Researcher: The target is a DUF493 domain-containing protein from Bacteriovoracales: MISELEKFKALLDDQYTWPAPYLFKFIVPSTELKTLEGMVEGNKLSEKPSKNGKYTSVSFTSVCNSSDEVIQMYQKVSTIPGILSL

The starting nanobody, numbered sequentially along its chain, is: EVQLVESGGGLVKPGGSLRLSCAASGRTISDLDTAWFRQAPGKEREFVSAILRSGSTHYADSVKGRFTISRDNAKNSLYLQMNSLRAEDTAVYYCAASSLGLIDLGGLLYPYWGQGTLVTVSS

Predicted starting complex, target first:
Amino acid sequence: MISELEKFKALLDDQYTWPAPYLFKFIVPSTELKTLEGMVEGNKLSEKPSKNGKYTSVSFTSVCNSSDEVIQMYQKVSTIPGILSL
Amino acid sequence: EVQLVESGGGLVKPGGSLRLSCAASGRTISDLDTAWFRQAPGKEREFVSAILRSGSTHYADSVKGRFTISRDNAKNSLYLQMNSLRAEDTAVYYCAASSLGLIDLGGLLYPYWGQGTLVTVSS
Repeated sequence: MISELEKFKALLDDQYTWPAPYLFKFIVPSTELKTLEGMVEGNKLSEKPSKNGKYTSVSFTSVCNSSDEVIQMYQKVSTIPGILSL
Repeated sequence: EVQLVESGGGLVKPGGSLRLSCAASGRTISDLDTAWFRQAPGKEREFVSAILRSGSTHYADSVKGRFTISRDNAKNSLYLQMNSLRAEDTAVYYCAASSLGLIDLGGLLYPYWGQGTLVTVSS
């Protein structure tokens, strides 16, 4: 039985040869920006607030050694209420 | 393994309504984060709406207030109620699913996809 994580890993492994830079792009409610910043410490973030300031777009590139590392990042940030991935 | 099958597409006049269905099998839909995407001819696939297993929803700005996403756990199905349809809503509509716990507007993080159902909005 192939787990859905294995399907997601296969999609990533098809597009990347690890280690590779992976661009993470998120949109968060601005009230959750500090929480996201704490989860992704050690990365140089580009942060752009929305026009009305309610949301902030955050992007950064991290060199990932495997698709597992990419998935772990998504799983970690998924706990933030209202987070969106791009 | 999750299988998704869309239905409910068709021809409808501007201002009309249509309800799309996505029947899931292989997994209980309440354990999945599900979404609708669409692709118009010659355009890139775009996000329409999503519902997380928690029940949280999100809508693209272009459909907000006109479309409603919902699910029926007893029928293991996802729905998209489309009201006030416009010509620019013409597209193949796709159902997608994952278990990552977040909404992916780009569509790259969804391992499971249906084959699509065509919606044509024309006078």

Modeller: Every structure and outcome here comes from computational prediction, and none has been measured in an experiment.

Researcher: What does D104N in the binder's CDR3 do?

Modeller: It is predicted to destabilize the complex greatly. The aspartate rests against the target's S85, whereas the mutant has no reliable pose from which to read contacts. Asparagine is nearly the same shape but neutral, which suggests that the carboxylate matters. The starting sequence remains the best design so far.

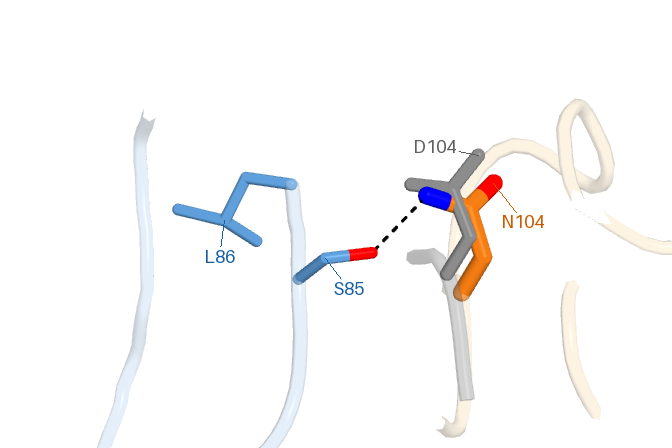
D104N is shown with the old side chain in gray, the new one in orange, and target residues S85 and L86 in blue. Each close-up shows one of several predicted models, with close polar atoms joined by dashes; the discussion ignores those that don't recur across predictions.

Researcher: And D104L, at the same position?

Modeller: Predicted binding is sharply reduced, and the binder's placement becomes uncertain. Leucine puts a hydrocarbon where a polar group sat beside the target's S85. Like asparagine it lacks the negative charge, which may be their shared problem.

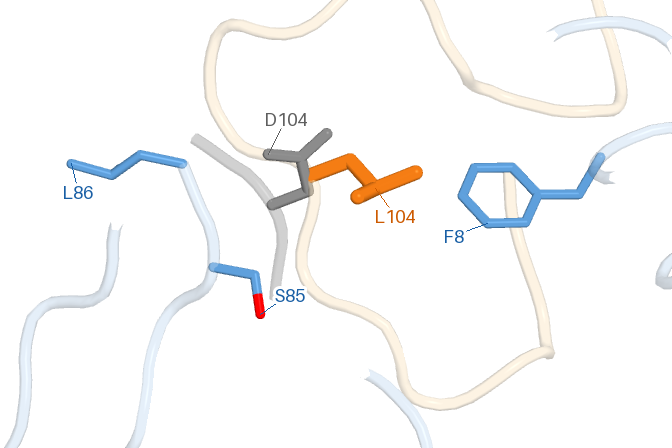
D104L is shown with target residues F8, S85 and L86.

Researcher: How does S99Y, earlier in CDR3, fare?

Modeller: This mutant is a much poorer predicted binder. S99 hydrogen-bonds to E4 on a target helix, with backbone bonding involved as well. With tyrosine no dependable pose emerges, so I can only infer that the ring is too bulky for the space serine occupies.

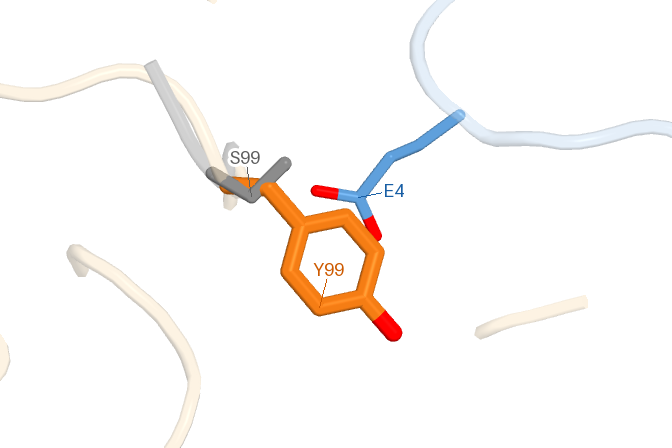
S99Y is laid onto the earlier design's pose beside target residue E4.

Researcher: What about L108P in the same loop?

Modeller: It is expected to hurt a great deal. L108 only grazes the target's F8 and L11, yet the mutant cannot be placed with confidence. Proline restricts the backbone and removes its amide hydrogen, so a change in loop shape seems a likelier cause than lost packing.

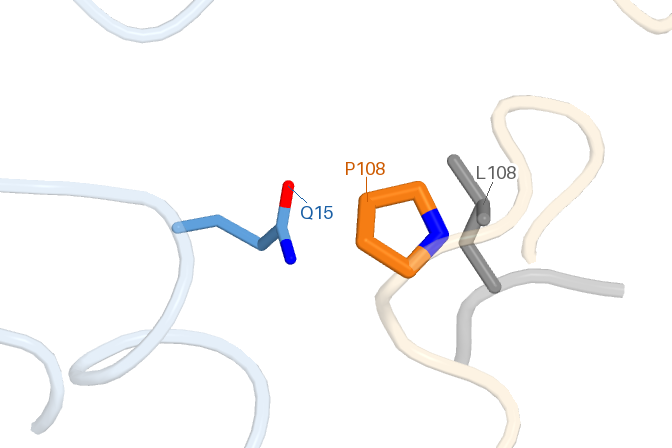
L108P appears with target residue Q15.

Researcher: What happens with I103H, also in CDR3?

Modeller: Predicted binding is reduced. I103 lies against the target's L84 and makes a backbone-to-backbone hydrogen bond with its S85. The mutant's pose is unresolved, but a flat, more polar ring may fit this target loop less well than isoleucine does.

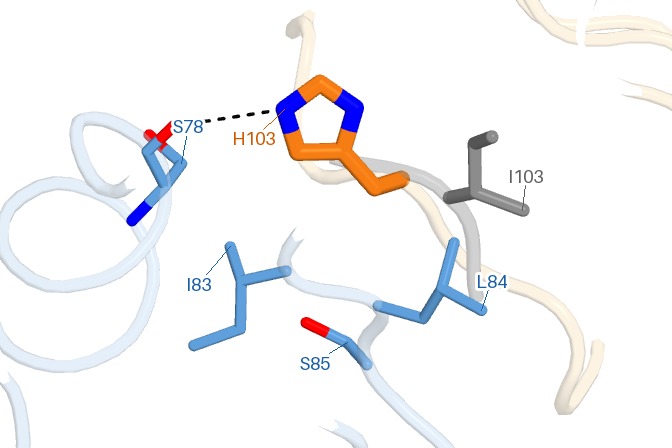
I103H is drawn among target residues S78, I83, L84 and S85.

Researcher: And next door, L102Q?

Modeller: That is expected to reduce affinity substantially. L102 nestles against the target's Y74, S78 and S85, bridging a helix and a loop. Glutamine gives no trustworthy pose, and its flexible, polar side chain probably cannot reproduce leucine's compact, nonpolar fit.

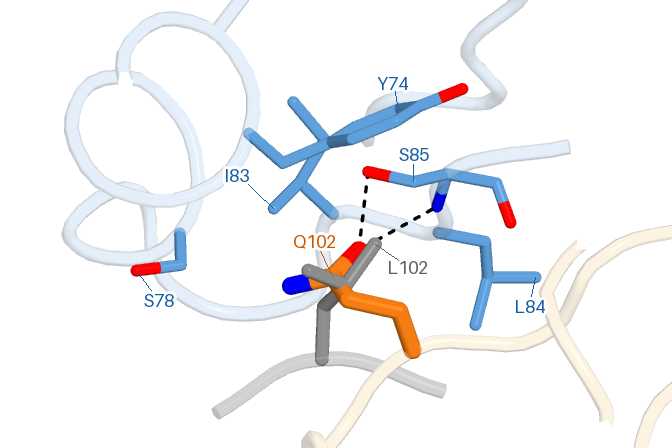
L102Q is shown with target residues Y74, S78, I83, L84 and S85.

Researcher: What does T28S do in CDR1?

Modeller: Predicted binding is essentially unchanged. Neither threonine nor serine keeps a steady contact with the target, so there is probably little for the methyl group to contribute. Elsewhere, the binder's P111 picks up packing against the target's E4, without evident benefit. The edit is not carried forward.

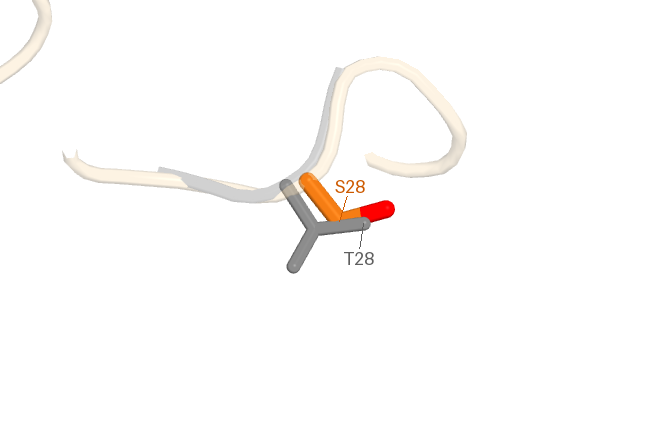
T28S is shown with no target residue near enough to draw.

Researcher: Back in CDR3, how does I103L compare with the best design so far?

Modeller: It is a far poorer predicted binder. The isoleucine's contacts with target L84 and S85 give way to an uncertain pose. Leucine has the same size and similar hydrophobicity but branches one carbon farther out, so the position appears sensitive to exact shape.

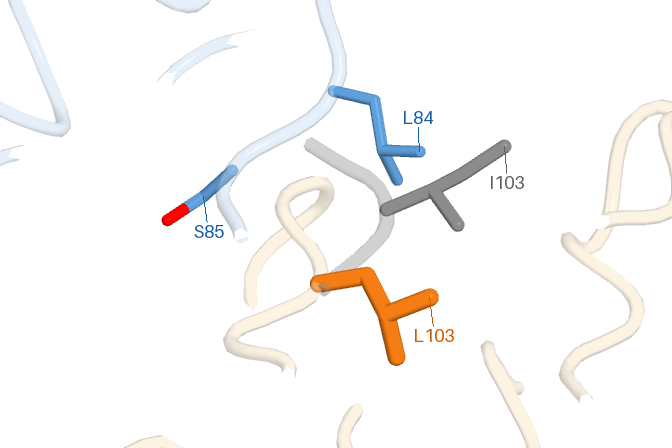
I103L appears beside target residues L84 and S85.

Researcher: What is the outcome for D104E?

Modeller: It is expected to hurt, though less than asparagine or leucine did. Again the pose is too uncertain to tell whether the contact with target S85 survives. Together, the three edits suggest that the negative charge is useful and that aspartate's shorter reach matters too.

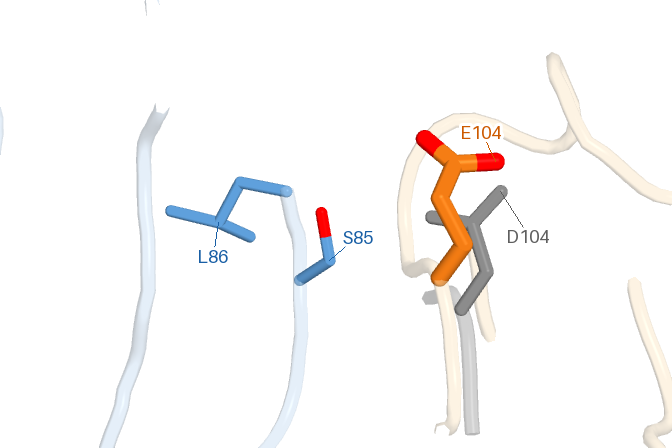
D104E is drawn with target residues S85 and L86.

Researcher: And I103T?

Modeller: Predicted binding falls steeply, with no settled pose. Threonine branches at the same carbon as isoleucine, but it is smaller and polar, and presumably covers the target's L84 less well. Neither branching nor hydrophobicity alone seems sufficient here. The contacts do not explain why histidine costs less than leucine or threonine.

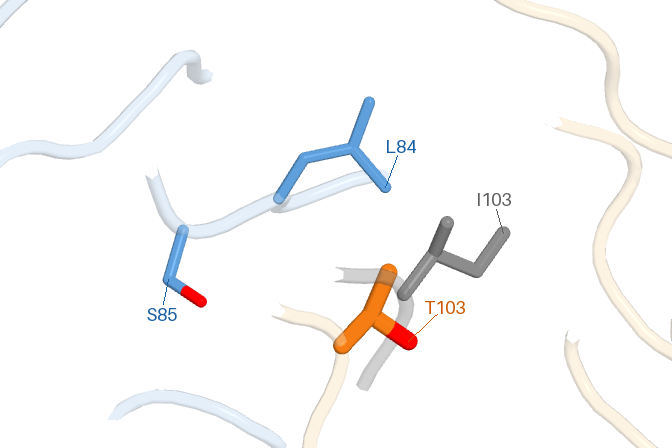
I103T is shown next to target residues L84 and S85.

Researcher: What about P111L, toward the end of CDR3?

Modeller: This mutant is about as good a predicted binder as the best design so far. Proline leans on the target's K7, while leucine meets its E4 and F8 instead. Meanwhile, binder S99 loses its backbone hydrogen bond to target E4, and binder L102 and D104 stop packing against target S85. The gains and losses may cancel, and proline stays.

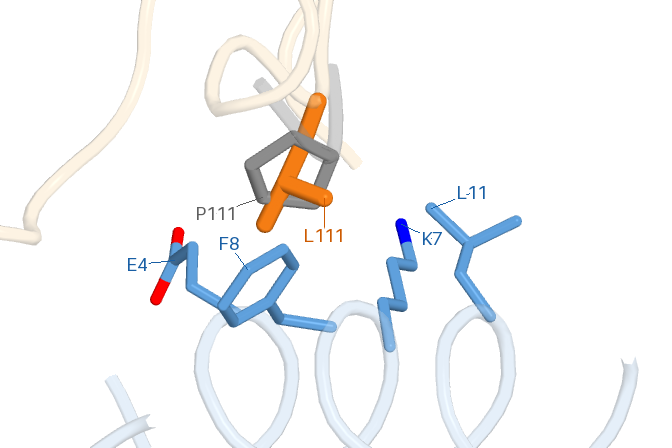
P111L is shown with target residues E4, K7, F8 and L11.

Researcher: How does the neighboring edit Y110W turn out?

Modeller: It is predicted to destabilize the complex severely. Y110 makes only glancing contact with the target's L11, and the mutant has no convincing pose. So faint a contact does not explain the loss, although the larger ring might disturb how CDR3 folds against the nanobody.

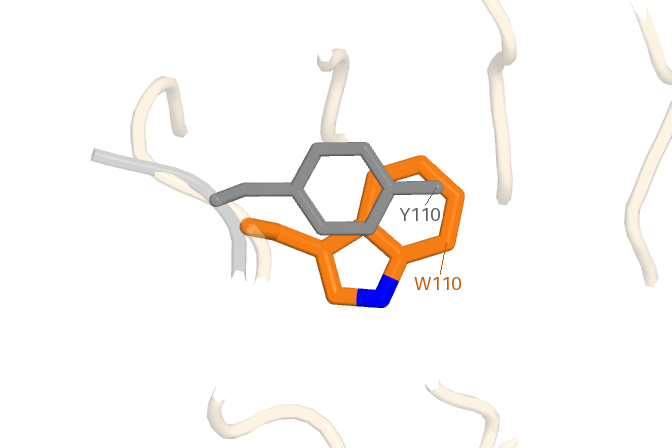
Y110W appears with no target residue within drawing distance.

Researcher: What does G101Y do in that loop?

Modeller: A large drop in affinity is expected. G101 just brushes the target's S78, and with tyrosine the binder's position is in doubt. Glycine takes little room and allows backbone angles that other residues resist, and either property could be needed here.

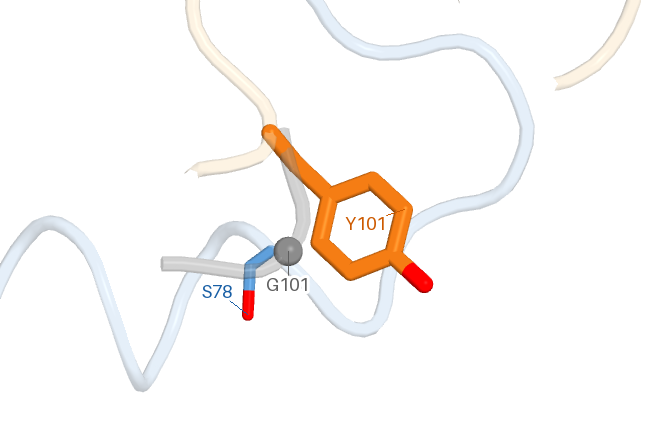
G101Y is drawn beside target residue S78.

Researcher: And L109K, also in CDR3?

Modeller: Predicted binding is greatly reduced. L109 sits against the target's F8 and Y74, aromatic residues from two helices. No reliable pose remains with lysine, plausibly because burying a charge on this largely nonpolar patch means giving up favorable interactions with water.

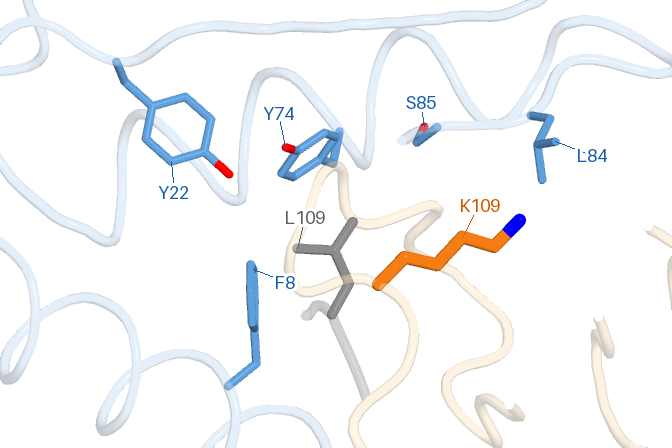
L109K is shown among target residues F8, Y22, Y74, L84 and S85.

Researcher: In CDR2, what comes of H58W?

Modeller: The mutant is a poorer predicted binder. H58 touches the target's L84, as do the binder's I103 and L105. Tryptophan may crowd that cluster, though its own contacts cannot be assigned with confidence. The starting sequence is still the best design so far.

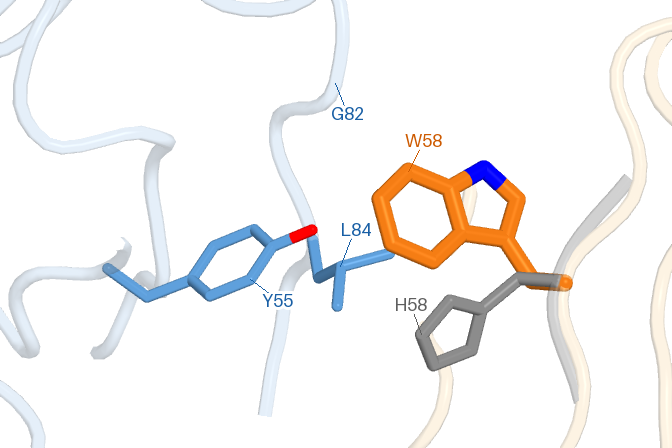
H58W is laid onto the earlier design's pose with target residues Y55, G82 and L84.

Researcher: What happens with S99A in CDR3?

Modeller: Predicted binding is improved. Serine's hydrogen bonds to the target's E4 are replaced by alanine packing against the same residue, while binder L102 loses its contact with target S85. Glutamate has a nonpolar stretch below its charged tip, which a methyl group may suit. Given the tyrosine result, small size appears to matter more here than a hydroxyl. The S99A mutant becomes the best design so far.

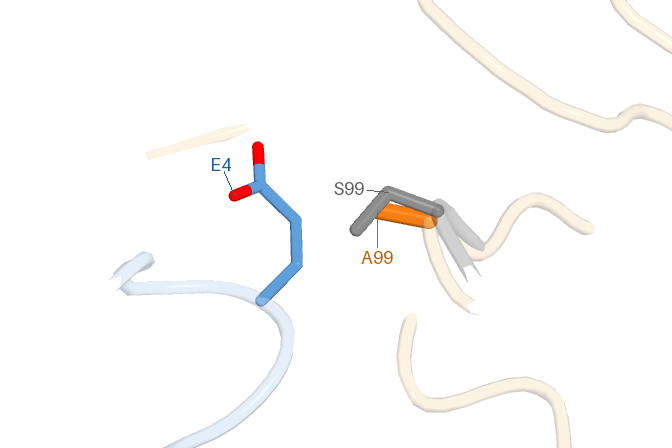
S99A is shown beside target residue E4.

Researcher: On that background, what does L32Y in CDR1 do?

Modeller: It is expected to enhance affinity. Leucine scarcely reaches the target's E4, whereas tyrosine packs against it. The longer side chain probably closes the gap, offering a broad ring and a polar tip compatible with a charged neighbor. The best design so far now carries both S99A and L32Y.

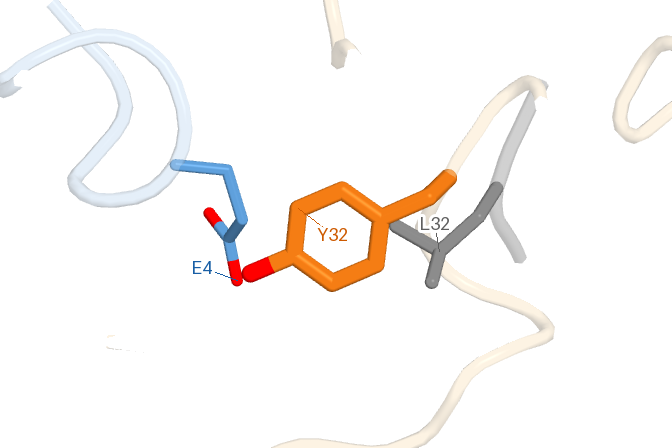
L32Y is drawn with target residue E4.

Researcher: How does L102Y in CDR3 fare?

Modeller: It is predicted to destabilize the complex strongly. In the best design so far, L102 contacts the target's Y74 and S78, and once again S85. Tyrosine leaves the pose undetermined, perhaps because its ring overfills the site. Alongside the glutamine result, this suggests a need for both moderate size and nonpolar character, and leucine stays.

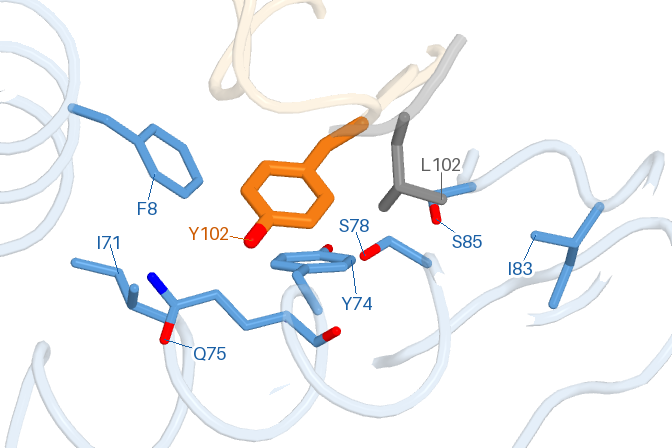
L102Y appears among target residues including Y74, S78 and S85.

Researcher: And S98L, near the start of CDR3?

Modeller: Predicted binding is much reduced, and the edit is dropped. S98 has no persistent target contact and the mutant has no clear pose, so contacts offer no explanation. A larger residue at the base of the loop might shift the residues that do meet the target.

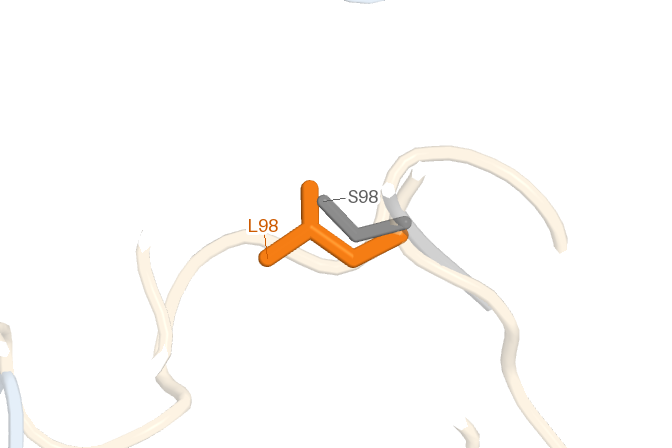
S98L is laid onto the earlier design's pose, with no target residue close enough to show.

Researcher: Which design is best overall?

Modeller: The one carrying S99A and L32Y, a far better predicted binder than the start, with a confidently modelled interface: EVQLVESGGGLVKPGGSLRLSCAASGRTISDYDTAWFRQAPGKEREFVSAILRSGSTHYADSVKGRFTISRDNAKNSLYLQMNSLRAEDTAVYYCAASALGLIDLGGLLYPYWGQGTLVTVSS

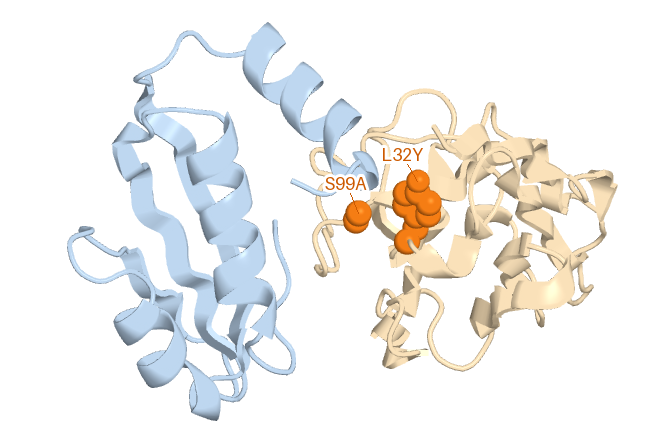
The whole final complex is shown with the target in pale blue, the binder in pale orange, and the side chains changed by L32Y and S99A as orange spheres.

Researcher: What does this target want from a binder?

Modeller: The predictions favor a CDR3 that lays nonpolar side chains across the target's helices. Binder L100 covers target L5, F8, I71 and Y74, binder L109 meets F8 and Y74, and binder L102 fits against Y74, S78 and S85. Leucine is preferred over the replacements tried at 102 and 109, while the role of L100 rests on modelled contacts alone.

Along the target's L84 to L86 loop, they favor backbone pairing supported by closely fitting side chains. Binder I103 and L105 both form backbone hydrogen bonds with target S85, and they join binder H58 around target L84. Isoleucine is preferred at binder position 103, and aspartate at 104, where it hydrogen-bonds to target S85 in the final model.

Around the target's E4, they favor packing from a small residue at binder position 99 and a tyrosine at 32, with binder P111 and Y112 against target K7 nearby. The starting salt bridges from binder E1 to target K7 and from binder R27 to target E4 do not appear in the final interface. Binder D31 sits close to the like-charged target E4, a possible repulsion that remains untested.

On the binder, the predictions disfavor large side chains at 58, 98, 99, 101 and 102, a polar residue at 102, a positive charge at 109 and loss of the charge at 104. They also disfavor proline at 108 and tryptophan at 110, so a CDR3 residue with little target contact is not necessarily free to change.